Mutating a helical minibinder against Phage XkdN-like protein

A phenylalanine in a loop near the C-terminus is the landmark of this site on the target, Phage XkdN-like protein. The helices around it offer a mixture of hydrophobic, polar and charged side chains. The binder is a minibinder of 78 residues. Every structure and binding outcome here is a computed prediction, and nothing has been measured.

Target sequence: MTIKKEYNVNDFLAENVKQERLTKEIKITGYKEPFVIQSITSEEFDQLQKQATSRMISKKTYQEVEKSDSNKFTDLLIEKSVVVPNLHDEKLQKSWGCIAEPAKMLRKMIAKAGEYGDLLEAISEISGFDADKLSNFVEIAKN

Starting binder: SEEEKILKELIKELKKLTKEQKKLISELLEAGKKNLKDPKKSPKEIFTKVQRNINITVFVYRVLRDKVINEIKEVEKQ

Structure prediction before any mutation:
Amino acid sequence: MTIKKEYNVNDFLAENVKQERLTKEIKITGYKEPFVIQSITSEEFDQLQKQATSRMISKKTYQEVEKSDSNKFTDLLIEKSVVVPNLHDEKLQKSWGCIAEPAKMLRKMIAKAGEYGDLLEAISEISGFDADKLSNFVEIAKN
Amino acid sequence: SEEEKILKELIKELKKLTKEQKKLISELLEAGKKNLKDPKKSPKEIFTKVQRNINITVFVYRVLRDKVINEIKEVEKQ
């Protein structure tokens, strides 16, 4: 059975669809310009999850196994979400003594822990992670 | 002291959030385990979906706990 639906495939062609990211400015004490975060696409999310997955050889079986590291995933998500400042800028990293450690550098750059927490919350919200549904699910489970 | 009483409640909230995270992850793992028994479903796809939901859960609960930690730090400064 064929589902009939009137549409123009041209409306979905890549050249006819403008994919803009959501962005948000976050003011952080001590900086003249705001930090800027961006939303993460599903493809990017999957890539970060893959990056946070390592392969290792089990000493018991000598077989390759995959191990996912959710803390590494969290750091990668933060790194991908922050676009201003560019956390991969070499001059910036050298200034903070954090070569090739962008997530660590970000934690050092934001002296007020409350502002770092606000940044993480904004990253969660802009990419559509459903913290409210998680809270409701936990409350329902208590019943 | 009043300060000690407030800190005690905030630490209790951190423990509650950690317990909630563990419970949700256990439920996600259980759903994945049930799906592995379905011969029509791909084990690779099941693993990918379970890991996706676990990663989201870990990140969201890190956000929630960091908010409580920030409240603790504010009380300790006062």

Each design is made from the best one so far, called the parent, and is compared with it. Mutations are always in the binder. The starting binder has no reliable placement on the target.

1. Arg52→Gln and Arg62→Pro, both in helix 2, give a design that scores below the parent. Neither molecule docks convincingly, so contacts cannot explain the drop. Proline lacks the amide hydrogen that a helix needs and may distort this one, but its effect cannot be separated from that of Gln52.

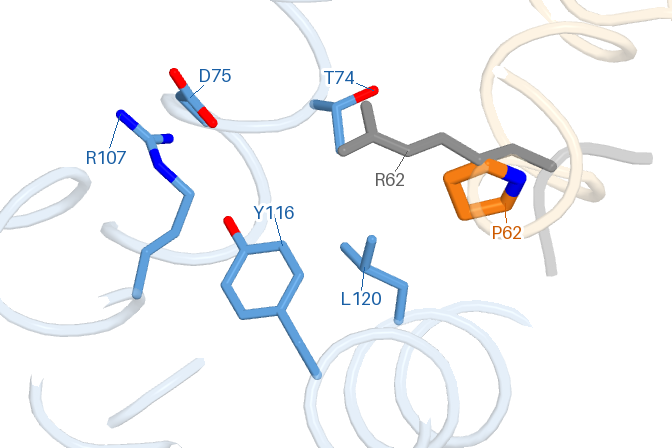
Arg62→Pro with target Thr74, Asp75, Arg107, Tyr116 and Leu120, showing the old side chain in gray, the new one in orange and the target's residues in blue. Only one of the repeated predictions is pictured each time, with dashes for its possible hydrogen bonds; only those that persist from model to model count as bonds in the text.

2. Lys34→Glu, in helix 1, leaves the ranking about the same. The charge is reversed, but the glutamate finds no consistent partner on the target. The starting binder remains the parent.

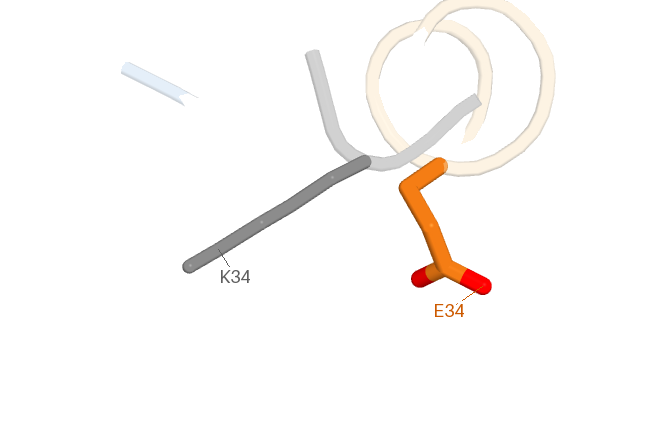
Lys34→Glu, with no target residue near enough to draw.

3. With Glu27→Val in helix 1 and Ile56→Lys in helix 2, the design is less likely to bind, by the model. Its placement is still too uncertain to interpret. Putting a charge in place of a hydrophobic isoleucine could spoil a packing surface, though the valine may also contribute.

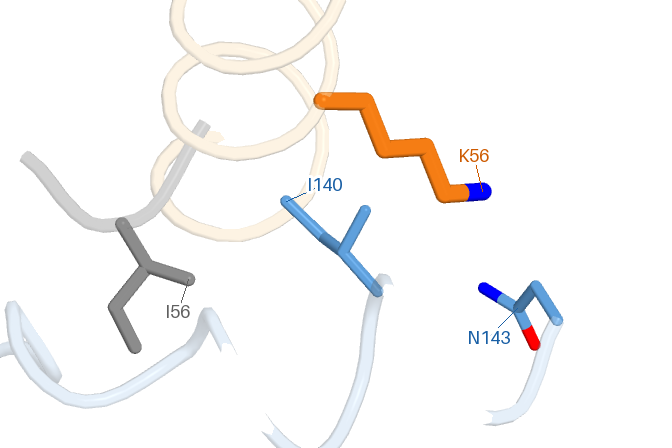
Ile56→Lys with target Ile140 and Asn143, the old binder superposed on the new pose.

4. Glu27→Lys in helix 1 comes with Thr48→Asp in helix 2, and predicted affinity increases. The binder now adopts a definite pose, in which the backbone of Asp48 hydrogen-bonds to target Gln49, while Lys27 has no persistent contact. Since that bond uses the main chain, the contacts do not show why either new side chain would help. This design becomes the parent, with both mutations carried forward.

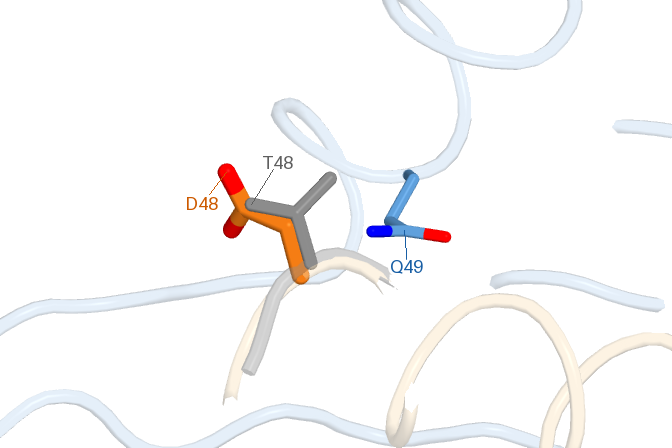
Thr48→Asp beside target Gln49.

5. Arg52→Leu and Ile54→Lys, in helix 2, rank far lower than the parent. Binder Arg52 lies against target Phe45, forms a salt bridge with Asp46 and bonds through its backbone to Gln49, whereas Ile54 only grazes target Ser70. With the mutations, the defined pose disappears. Leucine cannot replace the salt bridge, which is a plausible cause, although a lysine at 54 might also disturb the binder's own packing.

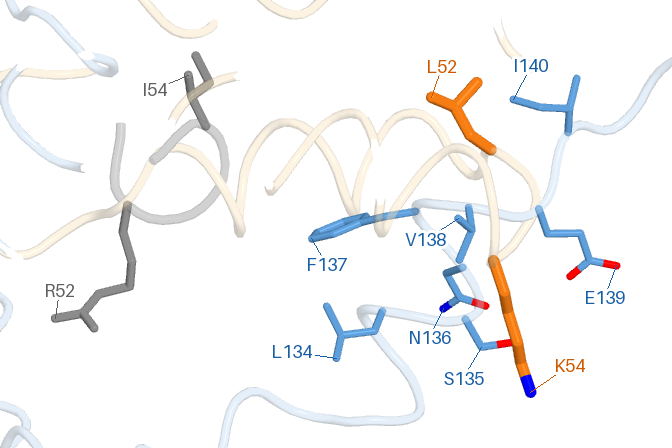
Arg52→Leu and Ile54→Lys, with the variant superposed on the parent's pose and target residues Leu134 through Ile140 drawn.

6. Asp66→Gln and Asn70→Ala, further along helix 2, are predicted to strengthen binding greatly. Asp66 scarcely reaches target Tyr116 and Leu120. Gln66 settles against both of them and Gly117, and hydrogen-bonds to the backbone of target Ala113. Ala70 still touches Ala113 but gives up the asparagine's bond to that backbone and its contact with target Gly114. The bond has in effect moved to a longer, neutral side chain that also covers a largely nonpolar patch. That may account for the gain, though the mutations are not separated, and both pass into the new parent.

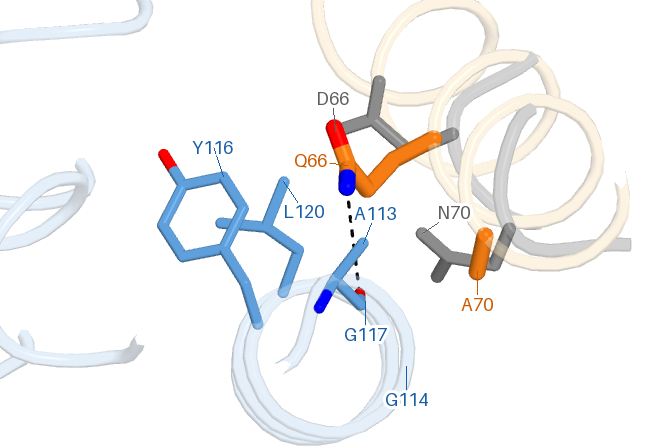
Asp66→Gln and Asn70→Ala with target Ala113, Gly114, Tyr116, Gly117 and Leu120.

7. With Gln66→Lys alone, predicted affinity decreases sharply. Lysine still rests on target Tyr116 and Leu120, but loses the contact with Gly117 and the hydrogen bond to the Ala113 backbone. A new salt bridge from binder Lys67 to target Asp118 does not compensate. This single mutation isolates position 66 and suggests that length is not enough: the neutral amide seems to fit where a charged amine does not.

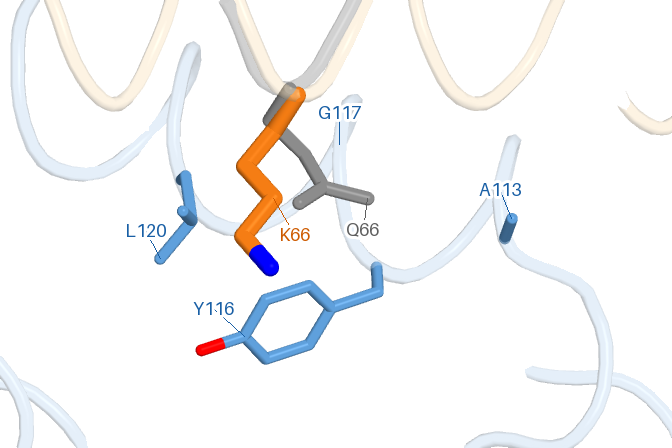
Gln66→Lys with target Ala113, Tyr116, Gly117 and Leu120.

8. The helix 2 pair Arg52→His and Ala70→Trp scores far below the parent. His52 keeps the contact with target Phe45 and the backbone bond to Gln49, but the salt bridge to Asp46 is gone. Trp70 spreads over target Ala113 and Gly114, and binder Phe59 picks up target Ile78, so added contact does not guarantee a better design. The missing charge pair, the bulk of tryptophan or both may be responsible.

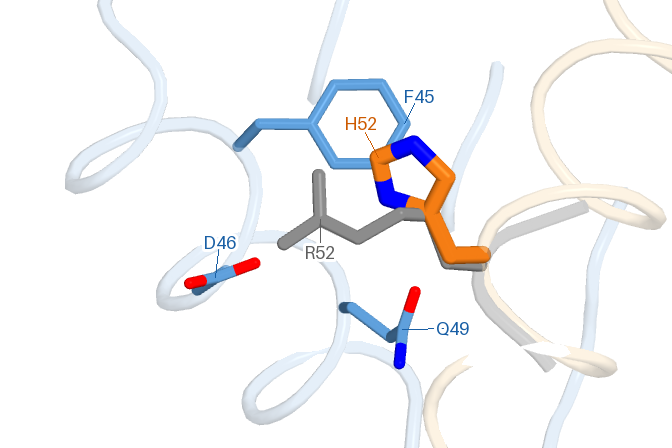
Arg52→His with target Phe45, Asp46 and Gln49.

9. Lys34→Glu, now on a parent with a defined pose, leaves predicted affinity essentially unchanged. Neither side chain engages the target consistently. Binder Arg62 gains a hydrogen bond to target Asn71 elsewhere, with no evident benefit, and the mutation is not kept.

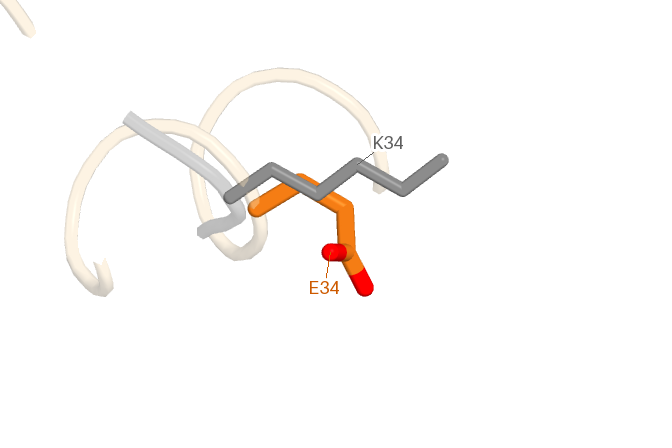
Lys34→Glu, with no target residue within drawing range.

10. Asn55→Tyr and Val58→Ile, in helix 2, are predicted to weaken binding. Asn55 hydrogen-bonds to target Gln49 and Ser70 and sits against Phe73. Tyrosine keeps Phe73 and reaches out to Ala52, Thr53 and Met56, trading the original bonds for bonds to the Ala52 and Thr53 backbone. Ile58 only brushes target Thr74, where valine rests on Ser70. Binder Gln51 also loses its hold on target Ser68, and binder Arg52 its backbone bond to Gln49. The larger side chains appear to disrupt a close-fitting polar network.

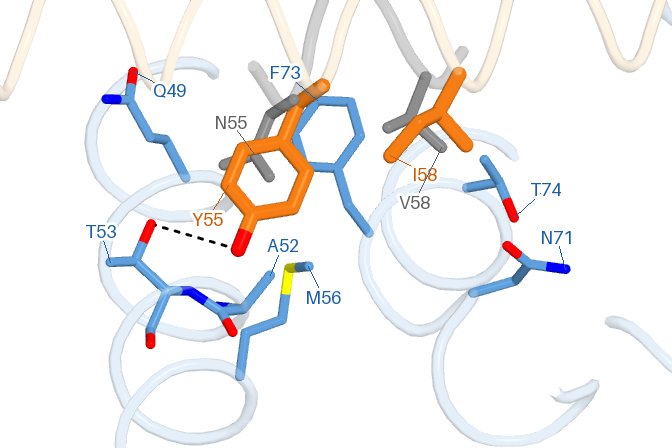
Asn55→Tyr and Val58→Ile with target Gln49, Ala52, Thr53, Met56, Asn71, Phe73 and Thr74.

11. Gln51→Ser with Asn55→Thr makes the design much less likely to bind, by the model. Both new side chains hydrogen-bond to target Gln49, but the bonds from Gln51 to target Ser68 and Ser70, and from Asn55 to Ser70, are lost. Thr55 does touch target Phe45 as well as Phe73. Binder Arg52 loses its backbone bond to Gln49, and binder Arg62 its salt bridge with target Asp75. Short hydroxyl side chains probably cannot span this polar patch as the amides do.

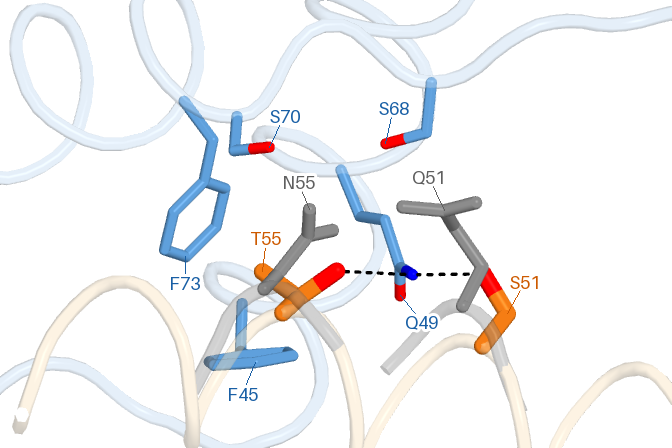
Asn55→Thr and Gln51→Ser with target Phe45, Gln49, Ser68, Ser70 and Phe73.

12. Asn53→Leu, in helix 2, scores above the parent. The asparagine has no lasting contact, whereas leucine nestles against target Phe137, Ile140 and Ala141. New hydrogen bonds to the target's backbone appear nearby, from binder Asn35 to Lys142 and from binder Lys49 to Ile140 and Asn143. The gain belongs to this one mutation, probably because it covers a hydrophobic face of the target's last helix and helps seat the end of the chain. Leu53 joins the parent.

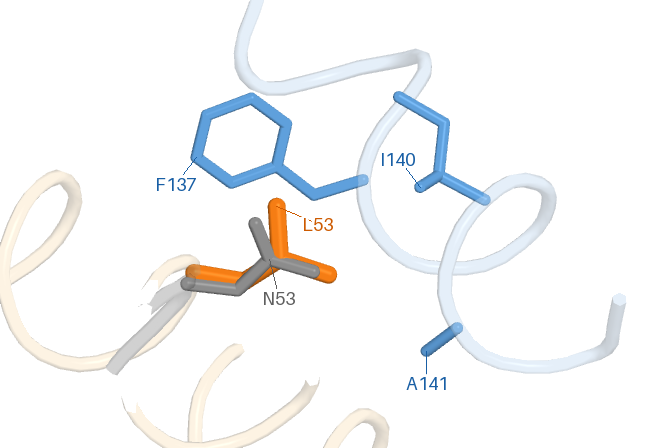
Asn53→Leu with target Phe137, Ile140 and Ala141.

13. When Leu53→Glu is combined with Gln66→Ser, the design ranks lower. Glu53 loses the leucine's hydrophobic contacts, and Ser66 only skims target Tyr116, Gly117 and Leu120, with no bond to Ala113. The pose shifts: binder Arg62 gains contacts with target Leu120 and the Asn71 backbone, while binder Lys27 and Leu28 come away from target Val138, and Leu28 from Phe137 too. Either mutation could be costly, as glutamate suits a nonpolar patch poorly and serine lacks reach.

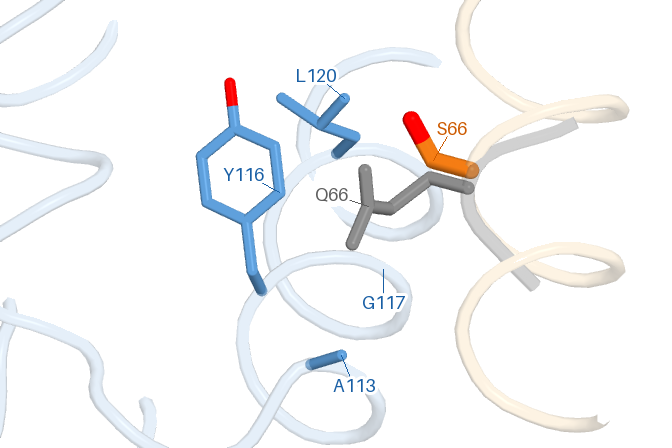
Gln66→Ser with target Ala113, Tyr116, Gly117 and Leu120.

14. Leu28→Ile and Lys34→Glu, in helix 1, score about level with the parent. Ile28 keeps the contact with target Phe137 but not Val138, and position 34 stays out of the interface. A hydrophobic side chain of the same size seems tolerated at 28. The parent is retained.

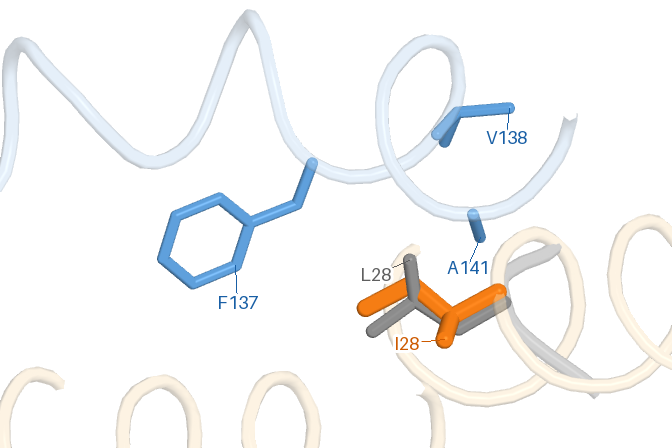
Leu28→Ile with target Phe137, Val138 and Ala141.

15. Lys34→Glu by itself makes no appreciable difference to predicted binding. Again neither side chain has a stable partner on the target. The neighbouring binder Asn35 loses its hydrogen bond to the backbone of target Lys142, which suggests that this particular bond contributes little.

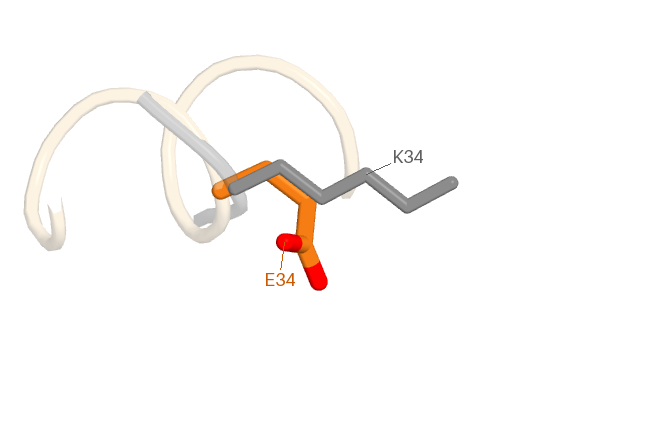
Lys34→Glu, with no target residue close enough to appear.

16. With Ala31→Leu in helix 1 and Asn55→His in helix 2, predicted affinity decreases steeply. Ala31 fits against target Ala141 and Lys142, but leucine holds neither, and bonds to the target's backbone vanish between binder Asn35 and those residues and between binder Lys49 and Ile140. His55 still touches target Gln49 and Phe73 and bonds to Ser68 and Ser70, but no longer bonds to Gln49. Leucine may be too large for the close approach to the target's C-terminus, although histidine could share the blame.

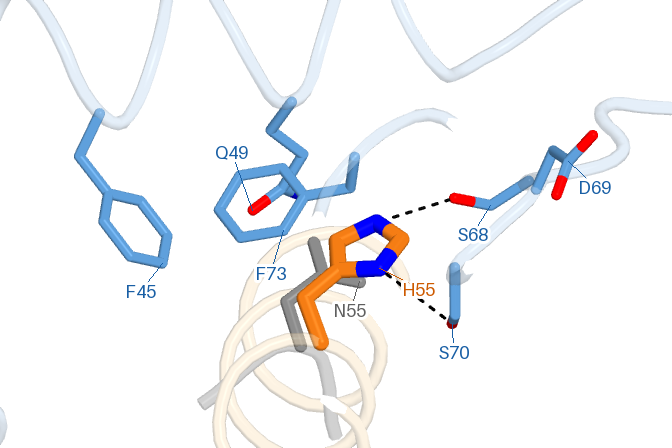
Asn55→His with target Phe45, Gln49, Ser68, Asp69, Ser70 and Phe73.

17. Ala31→Gly in helix 1 and Lys73→Val in helix 2 rank roughly alongside the parent. Glycine keeps only a light touch on target Ala141 and Lys142, while binder Asn35 gains a contact with target Asn143. Val73 meets target Ala113 just as lysine does. Position 31 seems able to shrink, and the charge at 73 looks dispensable, unless the effects cancel. Neither mutation is kept.

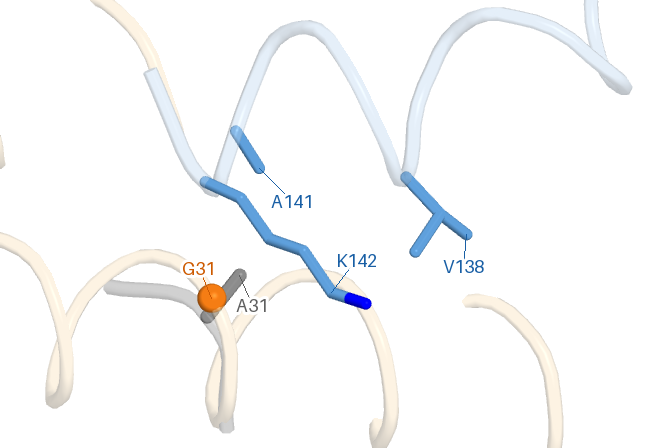
Ala31→Gly with target Val138, Ala141 and Lys142.

18. Leu28→Ile in helix 1 with Thr57→Val in helix 2 leaves predicted affinity much as it is. Here Ile28 retains both target Phe137 and Val138. Thr57 makes only glancing contact with target Leu134 and Phe137, and valine sits more firmly on Phe137, but binder Val60 loses target Phe129. The small gain and loss may offset each other, and the parent stands.

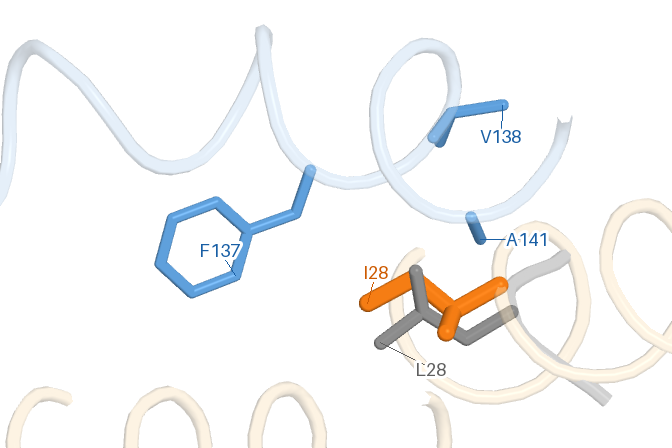
Leu28→Ile beside target Phe137, Val138 and Ala141.

The best design overall is design 12, which carries Glu27→Lys, Thr48→Asp, Asn53→Leu, Asp66→Gln and Asn70→Ala. It ranks far higher than the starting binder, and its interface is predicted with confidence.

Final binder: SEEEKILKELIKELKKLTKEQKKLISKLLEAGKKNLKDPKKSPKEIFDKVQRLINITVFVYRVLRQKVIAEIKEVEKQ

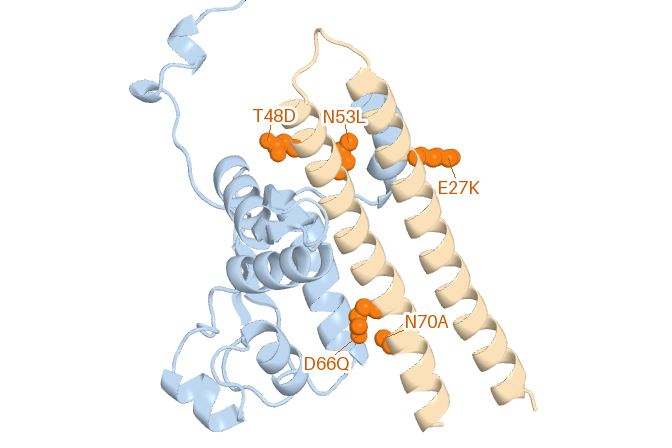
The whole final complex, with the target in pale blue, the binder in pale orange and the side chains that differ from the start as orange spheres.

The predictions favor a binder that lays a hydrophobic stretch of helix 2 over the target's loop phenylalanine, Phe129. Binder Ile56, Phe59 and Val60 all touch it, though no design tests them individually. Next to this core, the target's last helix, from Leu134 to Ala141, suits aliphatic side chains. Binder Leu53 has the clearest support, and it is joined by Leu24, leucine or isoleucine at 28, and a small residue at 31. Binder Asn35 and Lys49 add hydrogen bonds to the target's C-terminal backbone.

Around the core, the predictions favor polar side chains of the right reach. Glutamine at 66 bonds to the backbone of target Ala113 while covering Tyr116, Gly117 and Leu120, with alanine beside it at 70. Amides at 51 and 55 link target Gln49, Ser68 and Ser70, and arginines at 52 and 62 pair with target Asp46 and Asp75, although these positions are only ever mutated in pairs. Reversing the charge at 34 offers nothing. By the model, the things to avoid are lysine at 66 and, less certainly, a short side chain there, a charge at 53 or 56, bulk at 31, 55 or 70, short hydroxyl side chains at 51 and 55, the loss of Arg52, and proline within helix 2.